# Nanobody side chains at the surface of a Hymenobacter STAS domain

## The site

The site on this STAS domain-containing protein from Hymenobacter posed a mixed chemical problem. Leucine-rich helices lay beside a strand and partly charged loops, so a binder had to cover nonpolar side chains while satisfying nearby polar groups. All structures and binding changes were predicted computationally, and none was confirmed by measurement.

Target: MSATLNSVGTSRPAISALTPIDLDTVDAIQAIRTLAQQPEHARSNFLVDCSQLKCLRSLGVSYVVSQLLLLHQSGSGVWLCNVSPVLKRCLKLLRLDSLFRSV

Starting nanobody: QVQLVETGGGLVQAGGSLRLSCAASGNTSSINITGWFRQAPGKQRELVAAIATDGRTNYADSVKGRFTISRDNTKGSVYLQMNSLKPEDTAVYYCAAARDSGRFVIVEYWGRGTQVTVSS

In silico complex, binder last:
Amino acid sequence: MSATLNSVGTSRPAISALTPIDLDTVDAIQAIRTLAQQPEHARSNFLVDCSQLKCLRSLGVSYVVSQLLLLHQSGSGVWLCNVSPVLKRCLKLLRLDSLFRSV
Amino acid sequence: QVQLVETGGGLVQAGGSLRLSCAASGNTSSINITGWFRQAPGKQRELVAAIATDGRTNYADSVKGRFTISRDNTKGSVYLQMNSLKPEDTAVYYCAAARDSGRFVIVEYWGRGTQVTVSS
């Protein structure tokens, strides 16, 4: 499902590109602003590779989750790959990983 | 506990076609999106196309009109039909299985990849 492209409140065009984001080098606000300066892809999707995130260890899981939520609330889709077991459990406890069918 | 196996890659001349297949085994009950990513040497991995279990599809702009993703519900296999291939399409193509949590699409499994090479 492309729910991240068709997020709550706004109809979105189909995925045009995934913009890779390294949360160890940029924060969500910087990523959102950079994307907004590109006229054709202002509502593109973000791809966050969660393997070996130093900010997860140094700033904690709450920082990472807040960054992911900021990306999501910007109206863009958010794809996560290589989600660590710790981060996965946190997303589940916060009910951010709801199963597709029950909603 | 899910294994993804890609087949169908190879060498093809520009303008030609290939059909990639992704077979999933194991417990797929939590997987509701299957997608194709590609990665050329020295470049970042990019989404090519995705299909949800309810049939909805999405495509990267660079492949719209040339590539078609589909699902065989009887076999559970996902296919990527690639037409009008260009040298720029040369990459390793990865099948990915993901769960849409309502807020995030979480890629949980990757295949080993299959090489697609498009010669001019």

Numbering ran sequentially along each chain, without an antibody scheme. Initially, the nanobody's third binding loop, CDR3, paired with the target strand through Val105 and Val107, while its framework covered target Ile15, Leu18 and Trp79. Each variant carried nanobody replacements made on the baseline, the best design up to that point.

## CDR3 along the helices and strand

The first variant changed serine 29 to threonine and phenylalanine 104 to isoleucine. In simulations, it was predicted to bind less favorably than the starting design. It could not be placed reliably on the target. In CDR1, Ser29 had made no stable contact, whereas Phe104 had lain against target Leu68, Leu69, Val78, Leu80 and Leu96, a pocket that shorter, branched isoleucine may have filled poorly.

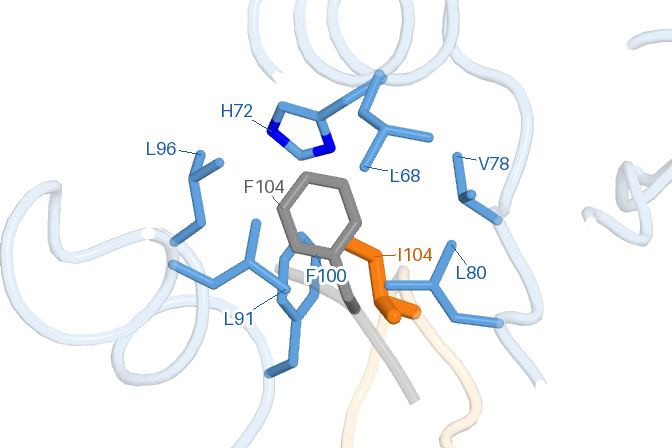
Phenylalanine 104 (gray) to isoleucine (orange), with target residues (blue) including Leu68, Val78 and Leu80. Only one of the repeated predictions is pictured each time, with dashes for its possible hydrogen bonds; the description keeps to bonds found in a majority of the models.

Once asparagine 58 to glutamate, serine 101 to threonine and arginine 103 to tyrosine were in the sequence, predicted affinity was much higher. Glu58, in CDR2, added a hydrogen bond to the backbone of target Ile15. Thr101 kept serine's bond to the target Leu96 backbone and extended its packing from Asp97 to Leu96 and Ser98. Tyr103 retained the contacts with target His72 and Leu96 and gained a hydrogen bond to target Arg101, whose charge plausibly suited tyrosine better than another arginine. No replacement could be credited alone, and all three entered the baseline.

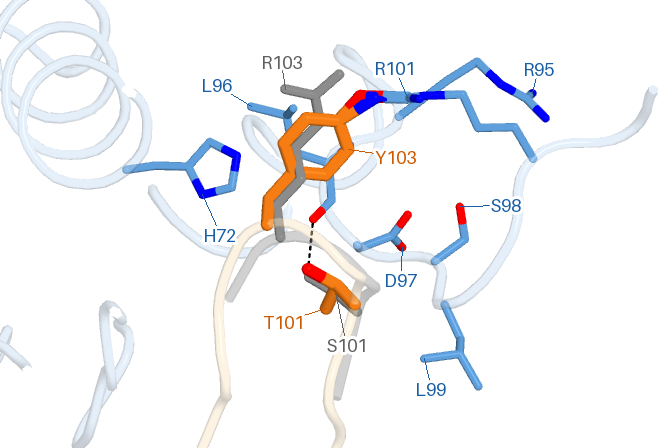
Arginine 103 to tyrosine and serine 101 to threonine, with target His72, Leu96, Asp97 and Arg101.

Threonine 101 to glutamate, tyrosine 103 to tryptophan and phenylalanine 104 to tyrosine were together expected to weaken the complex. The nanobody shifted, and Glu101 traded the bond to target Leu96 for a salt bridge with target Arg95. Trp103 reached target Leu68 and Leu69 as Tyr104 left them, and the hydrogen bonds to target His72, Asp97 and Arg101 disappeared. The new charge pair apparently did not compensate, and the baseline stayed.

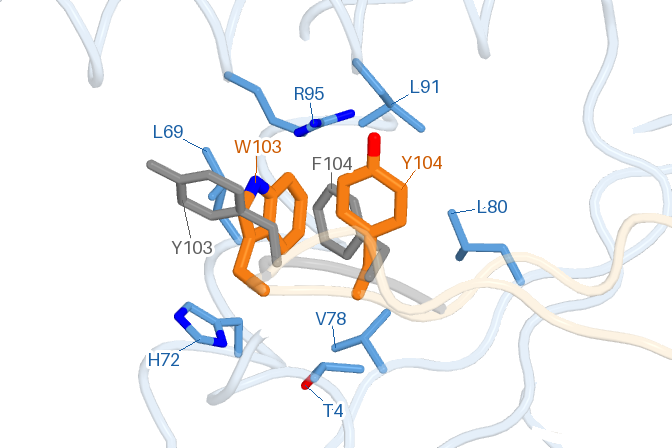
Tyrosine 103 to tryptophan and phenylalanine 104 to tyrosine, with target Leu69, His72, Leu80 and Leu91.

Binding was modelled for arginine 56 to tryptophan, threonine 101 to alanine and valine 105 to serine, which hurt it greatly. No dependable complex emerged. Arg56, in CDR2, had lacked a persistent partner, so likelier causes were the loss of the Thr101 hydroxyl near target Leu96 and of the nonpolar Val105 side chain against target Trp79.

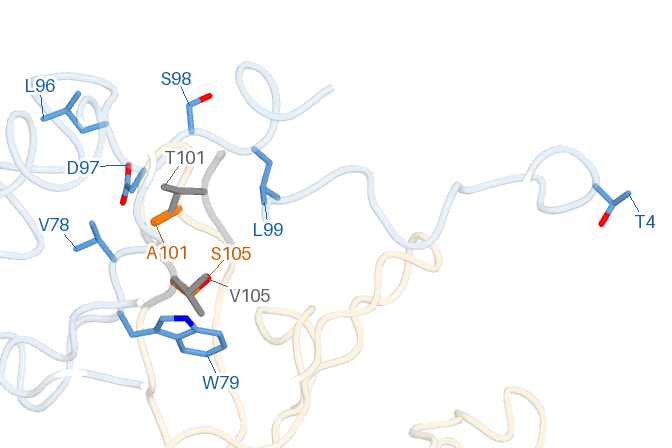
Threonine 101 to alanine and valine 105 to serine, with target Trp79, Leu96 and Asp97.

## CDR3 and neighboring CDR1

In simulations, a variant changing glycine 102 to arginine and valine 107 to leucine was predicted to bind more favorably than the baseline. Gly102 had only grazed the target, whereas Arg102 rested against target Phe100. Leu107 kept the backbone pairing and the contacts with target Trp79 and Cys81, and also packed against Leu80. As the nanobody shifted, its Asn32 and Arg99 met target Leu99, and its Asp100 formed a backbone bond with target Phe100. Fuller coverage probably helped, and both replacements were carried forward.

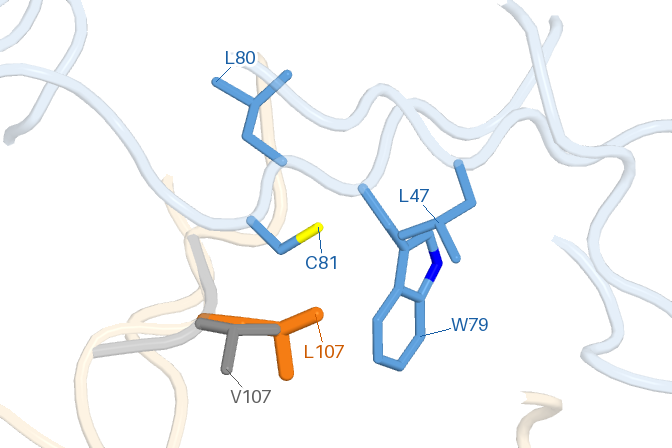
Valine 107 to leucine, with target Leu47, Trp79, Leu80 and Cys81.

With asparagine 32 to leucine and tyrosine 103 to methionine, predicted affinity was much lower. The binding orientation became uncertain. Asn32 had touched target Leu99, and Tyr103 had lain against target His72 and Leu96. Methionine lacked tyrosine's flat ring and hydroxyl, although either replacement could have been responsible.

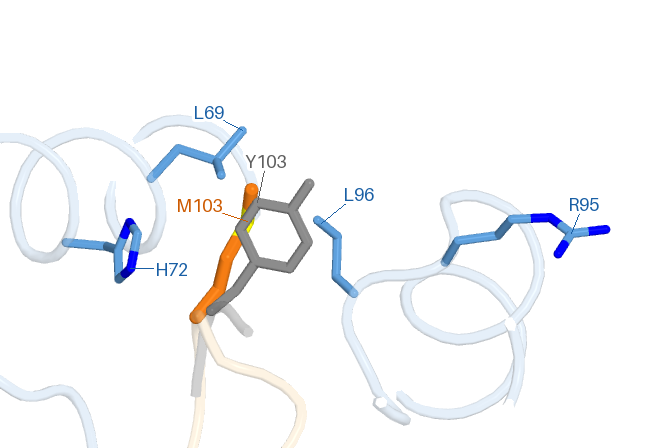
Tyrosine 103 to methionine, with target Leu69, His72, Arg95 and Leu96.

Arginine 99 to serine with phenylalanine 104 to isoleucine was expected to weaken the complex severely. Modelling found no trustworthy arrangement. Serine was probably too short to reproduce the contact of Arg99 with target Leu99, and this second setback involving Ile104 again suggested a poor fit to the pocket.

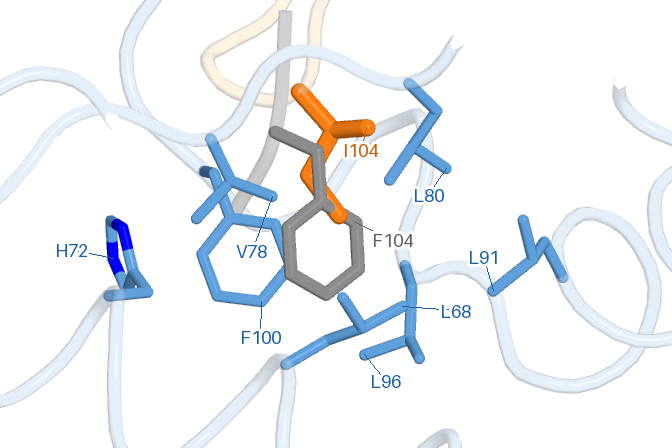
Phenylalanine 104 to isoleucine, with target Leu68, Leu80, Leu91 and Leu96.

Binding was computed for asparagine 32 to phenylalanine and valine 105 to leucine, which hurt it substantially. The nanobody had no well-defined position. Val105 had bonded through its backbone to target Val78 and Leu80. Leucine favors strand geometry less than valine does, which may have mattered, as may the added bulk beside target Leu99.

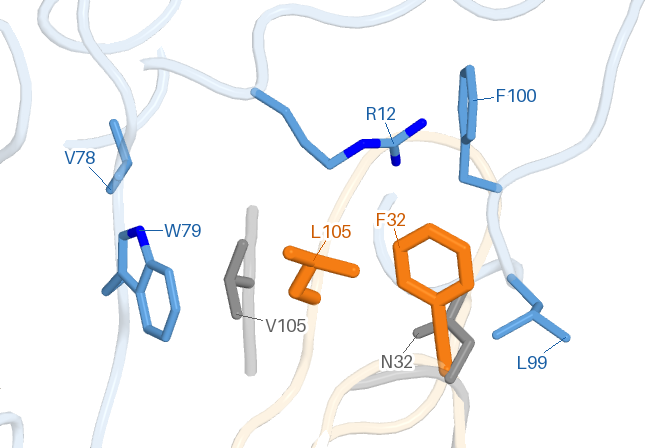
Valine 105 to leucine and asparagine 32 to phenylalanine, laid onto the baseline pose, with target Val78, Trp79 and Leu99.

The variant changing phenylalanine 104 to leucine and leucine 107 to methionine was predicted to bind far less favorably than the baseline. Its placement was unresolved. Both positions stayed nonpolar, so greasiness alone seemed insufficient in the pocket around target Leu68 or against target Trp79 and Cys81.

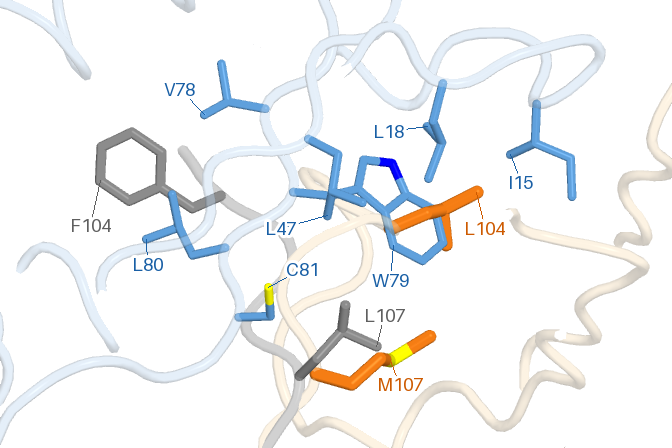
Phenylalanine 104 to leucine and leucine 107 to methionine, laid onto the baseline pose, with target Val78, Trp79, Leu80 and Cys81.

Once asparagine 32 to tyrosine and valine 105 to leucine were present, predicted affinity was much lower. Leu105 preserved valine's strand pairing and its contact with target Trp79, but Tyr32 lost target Leu99. The nanobody moved, bringing its Ile33 onto target Trp79 while losing the Thr101 bond to target Leu96, the Leu107 packing with target Leu80 and the Asp61 contact with target Ser16. The cost thus appeared to lie around an intact strand pairing.

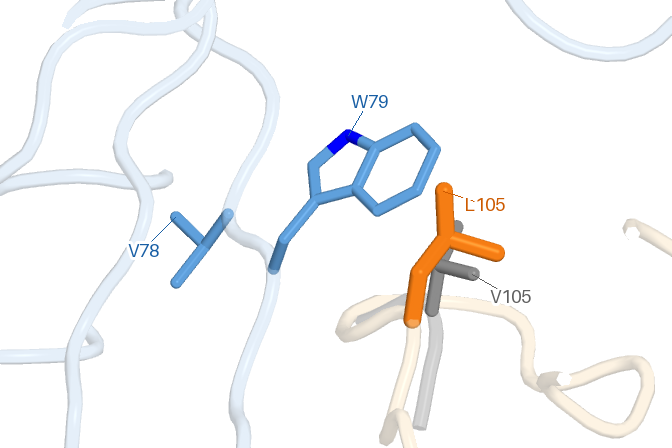
Valine 105 to leucine, with target Val78 and Trp79.

## Around target His72 and Trp79

Tyrosine 103 to glutamine, phenylalanine 104 to tyrosine and isoleucine 106 to valine were expected to weaken the complex markedly. No credible binding geometry was obtained. The replacements removed the ring beside target His72, added a hydroxyl where phenylalanine had met target leucines, and shortened a side chain touching target Asp97. Any of these could have contributed.

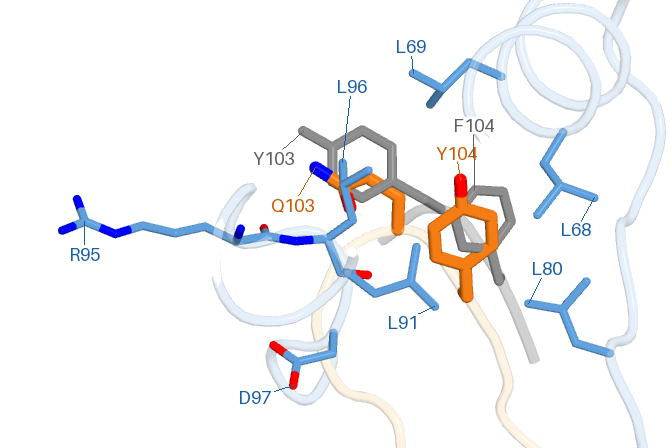
Phenylalanine 104 to tyrosine and tyrosine 103 to glutamine, laid onto the baseline pose, with target Leu68, Leu69 and Leu96.

Binding was modelled for isoleucine 33 to threonine and tyrosine 103 to histidine, which hurt it. Position 33, in CDR1, still had no stable partner, and His103 kept tyrosine's contacts with target His72 and Leu96. Nanobody Arg99 took over from Ile106 in touching target Asp97. These contacts did not explain the decline.

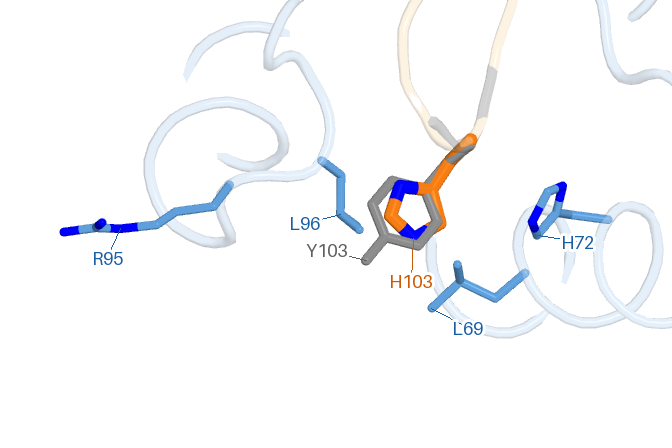
Tyrosine 103 to histidine, with target Leu69, His72 and Leu96.

In simulations, the variant changing isoleucine 33 to leucine and phenylalanine 104 to methionine was predicted to bind more favorably than the baseline. Unlike Ile33, Leu33 reached target Trp79. Met104 kept target Leu68, Val78 and Leu80 and exchanged Leu69 and Leu96 for Leu91. Its flexible, unbranched chain may have fitted where isoleucine and leucine could not. Nanobody Glu58 also gained a salt bridge with target Arg12. The contributions were not separated, and both replacements joined the baseline.

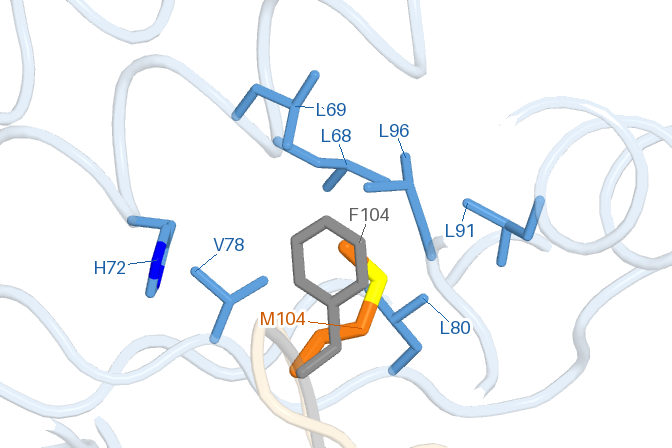
Phenylalanine 104 to methionine, with target Leu68, Val78, Leu80 and Leu91.

## CDR2, CDR3 and the target loops

With aspartate 54 to tyrosine, tyrosine 59 to methionine and valine 105 to tryptophan, predicted affinity was much lower. The complex could not be modelled convincingly. The two CDR2 residues had only brushed the target, whereas Val105 had sat against target Arg12 and Trp79, where tryptophan was probably too large.

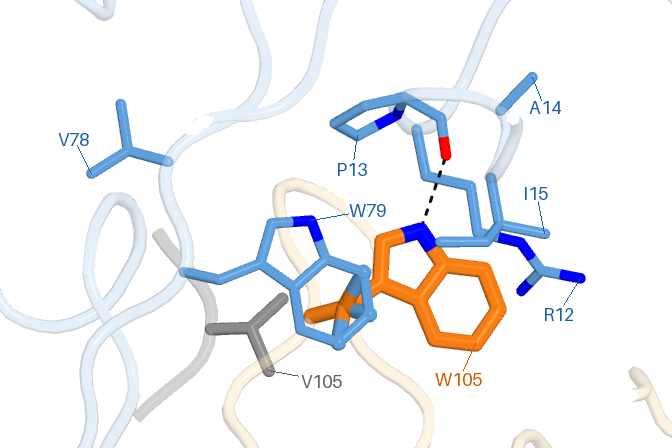
Valine 105 to tryptophan, with target Arg12, Val78 and Trp79.

Asparagine 32 to methionine, arginine 99 to threonine and isoleucine 106 to phenylalanine were expected to weaken the complex greatly. No reliable orientation was found. Threonine probably could not replace the hydrogen bond from Arg99 to the target Asp97 backbone. Both residues covering target Leu99 had also changed, and a ring had replaced the marginally engaged Ile106.

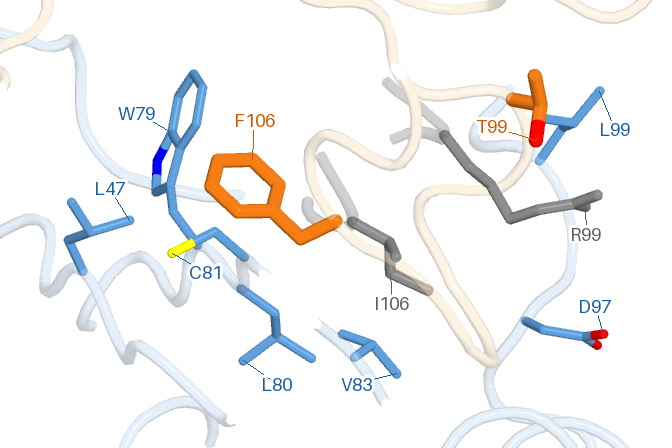
Isoleucine 106 to phenylalanine and arginine 99 to threonine, laid onto the baseline pose, with target Leu80, Val83, Asp97 and Leu99.

Binding was computed for alanine 50 to serine, arginine 99 to tyrosine and tyrosine 103 to phenylalanine, which hurt it severely. In CDR2, Ser50 lacked even alanine's faint contact with target Ile15. Tyr99 left target Asp97 and Leu99 for Lys92 and Arg95, and Phe103 kept target His72 but exchanged Leu96 for Ser98. The displaced nanobody gained contact with target Leu91, yet its Phe37 and Leu47 lost target Leu18, suggesting that the disturbance spread to the framework.

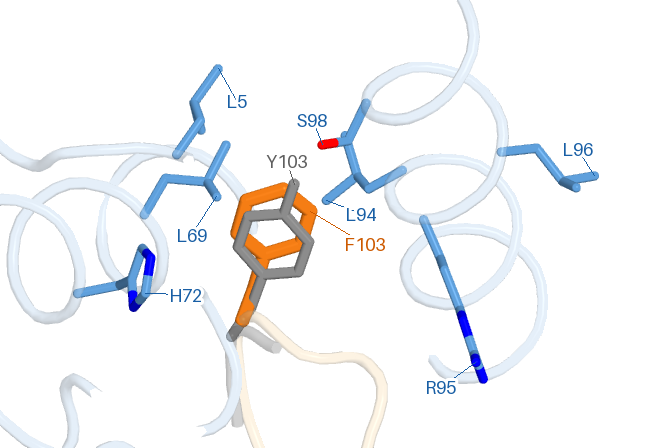
Tyrosine 103 to phenylalanine, with target His72, Leu96 and Ser98.

The variant changing threonine 101 to leucine, tyrosine 103 to glutamate and methionine 104 to proline was predicted to bind far less favorably than the baseline. Its position remained uncertain. Leucine lacked a hydroxyl for the target Leu96 backbone, glutamate brought charge where a ring had covered that leucine, and proline probably underfilled the pocket and constrained the adjoining strand.

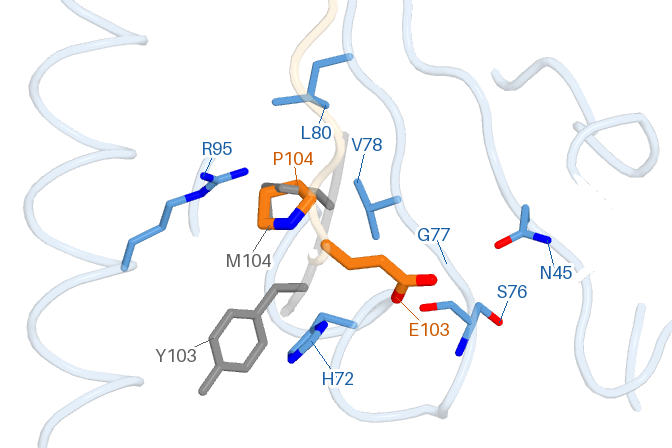
Tyrosine 103 to glutamate and methionine 104 to proline, with target His72, Val78 and Leu80.

## The whole interface

The best design carried Leu33, Glu58, Thr101, Arg102, Tyr103, Met104 and Leu107. It was predicted to bind far better than the starting nanobody, with a confidently modelled interface.

Final nanobody: QVQLVETGGGLVQAGGSLRLSCAASGNTSSINLTGWFRQAPGKQRELVAAIATDGRTEYADSVKGRFTISRDNTKGSVYLQMNSLKPEDTAVYYCAAARDTRYMVILEYWGRGTQVTVSS

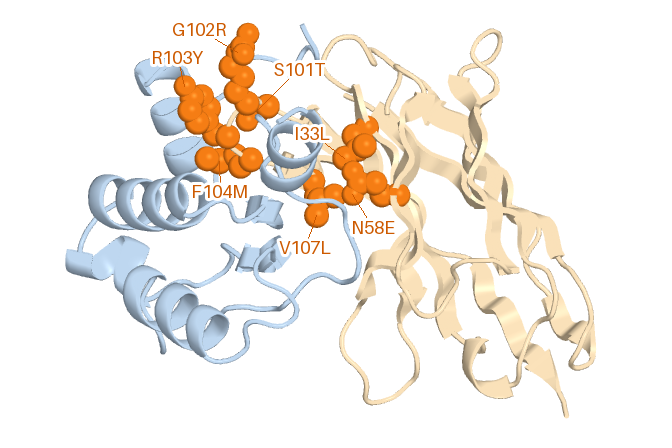
The final complex, with the target pale blue, the nanobody pale orange and side chains differing from the start as orange spheres.

Because replacements always came in groups, the preferences at individual positions remained inferences. The predictions favored a CDR3 paired with the target strand, with compact valine at 105, leucine at 107 and methionine or phenylalanine at 104 in the nonpolar pocket. Beside that core they favored tyrosine at 103 against target His72, arginine at 102 against target Phe100, and Arg99 and Thr101 bonding to the target backbone at Asp97 and Leu96. Nanobody Leu33, Phe37 and Leu47 covered the nonpolar patch around target Trp79 and Leu18, while Glu58 and Asp100 paired with target Arg12, and Glu108 with target Lys88.

The predictions disfavored designs with branched aliphatic residues, tyrosine or proline at 104, a larger or polar residue at 105, or bulkier replacements for Asn32. Every variant that gave up Arg99, Thr101 or Tyr103 was also predicted to bind less well.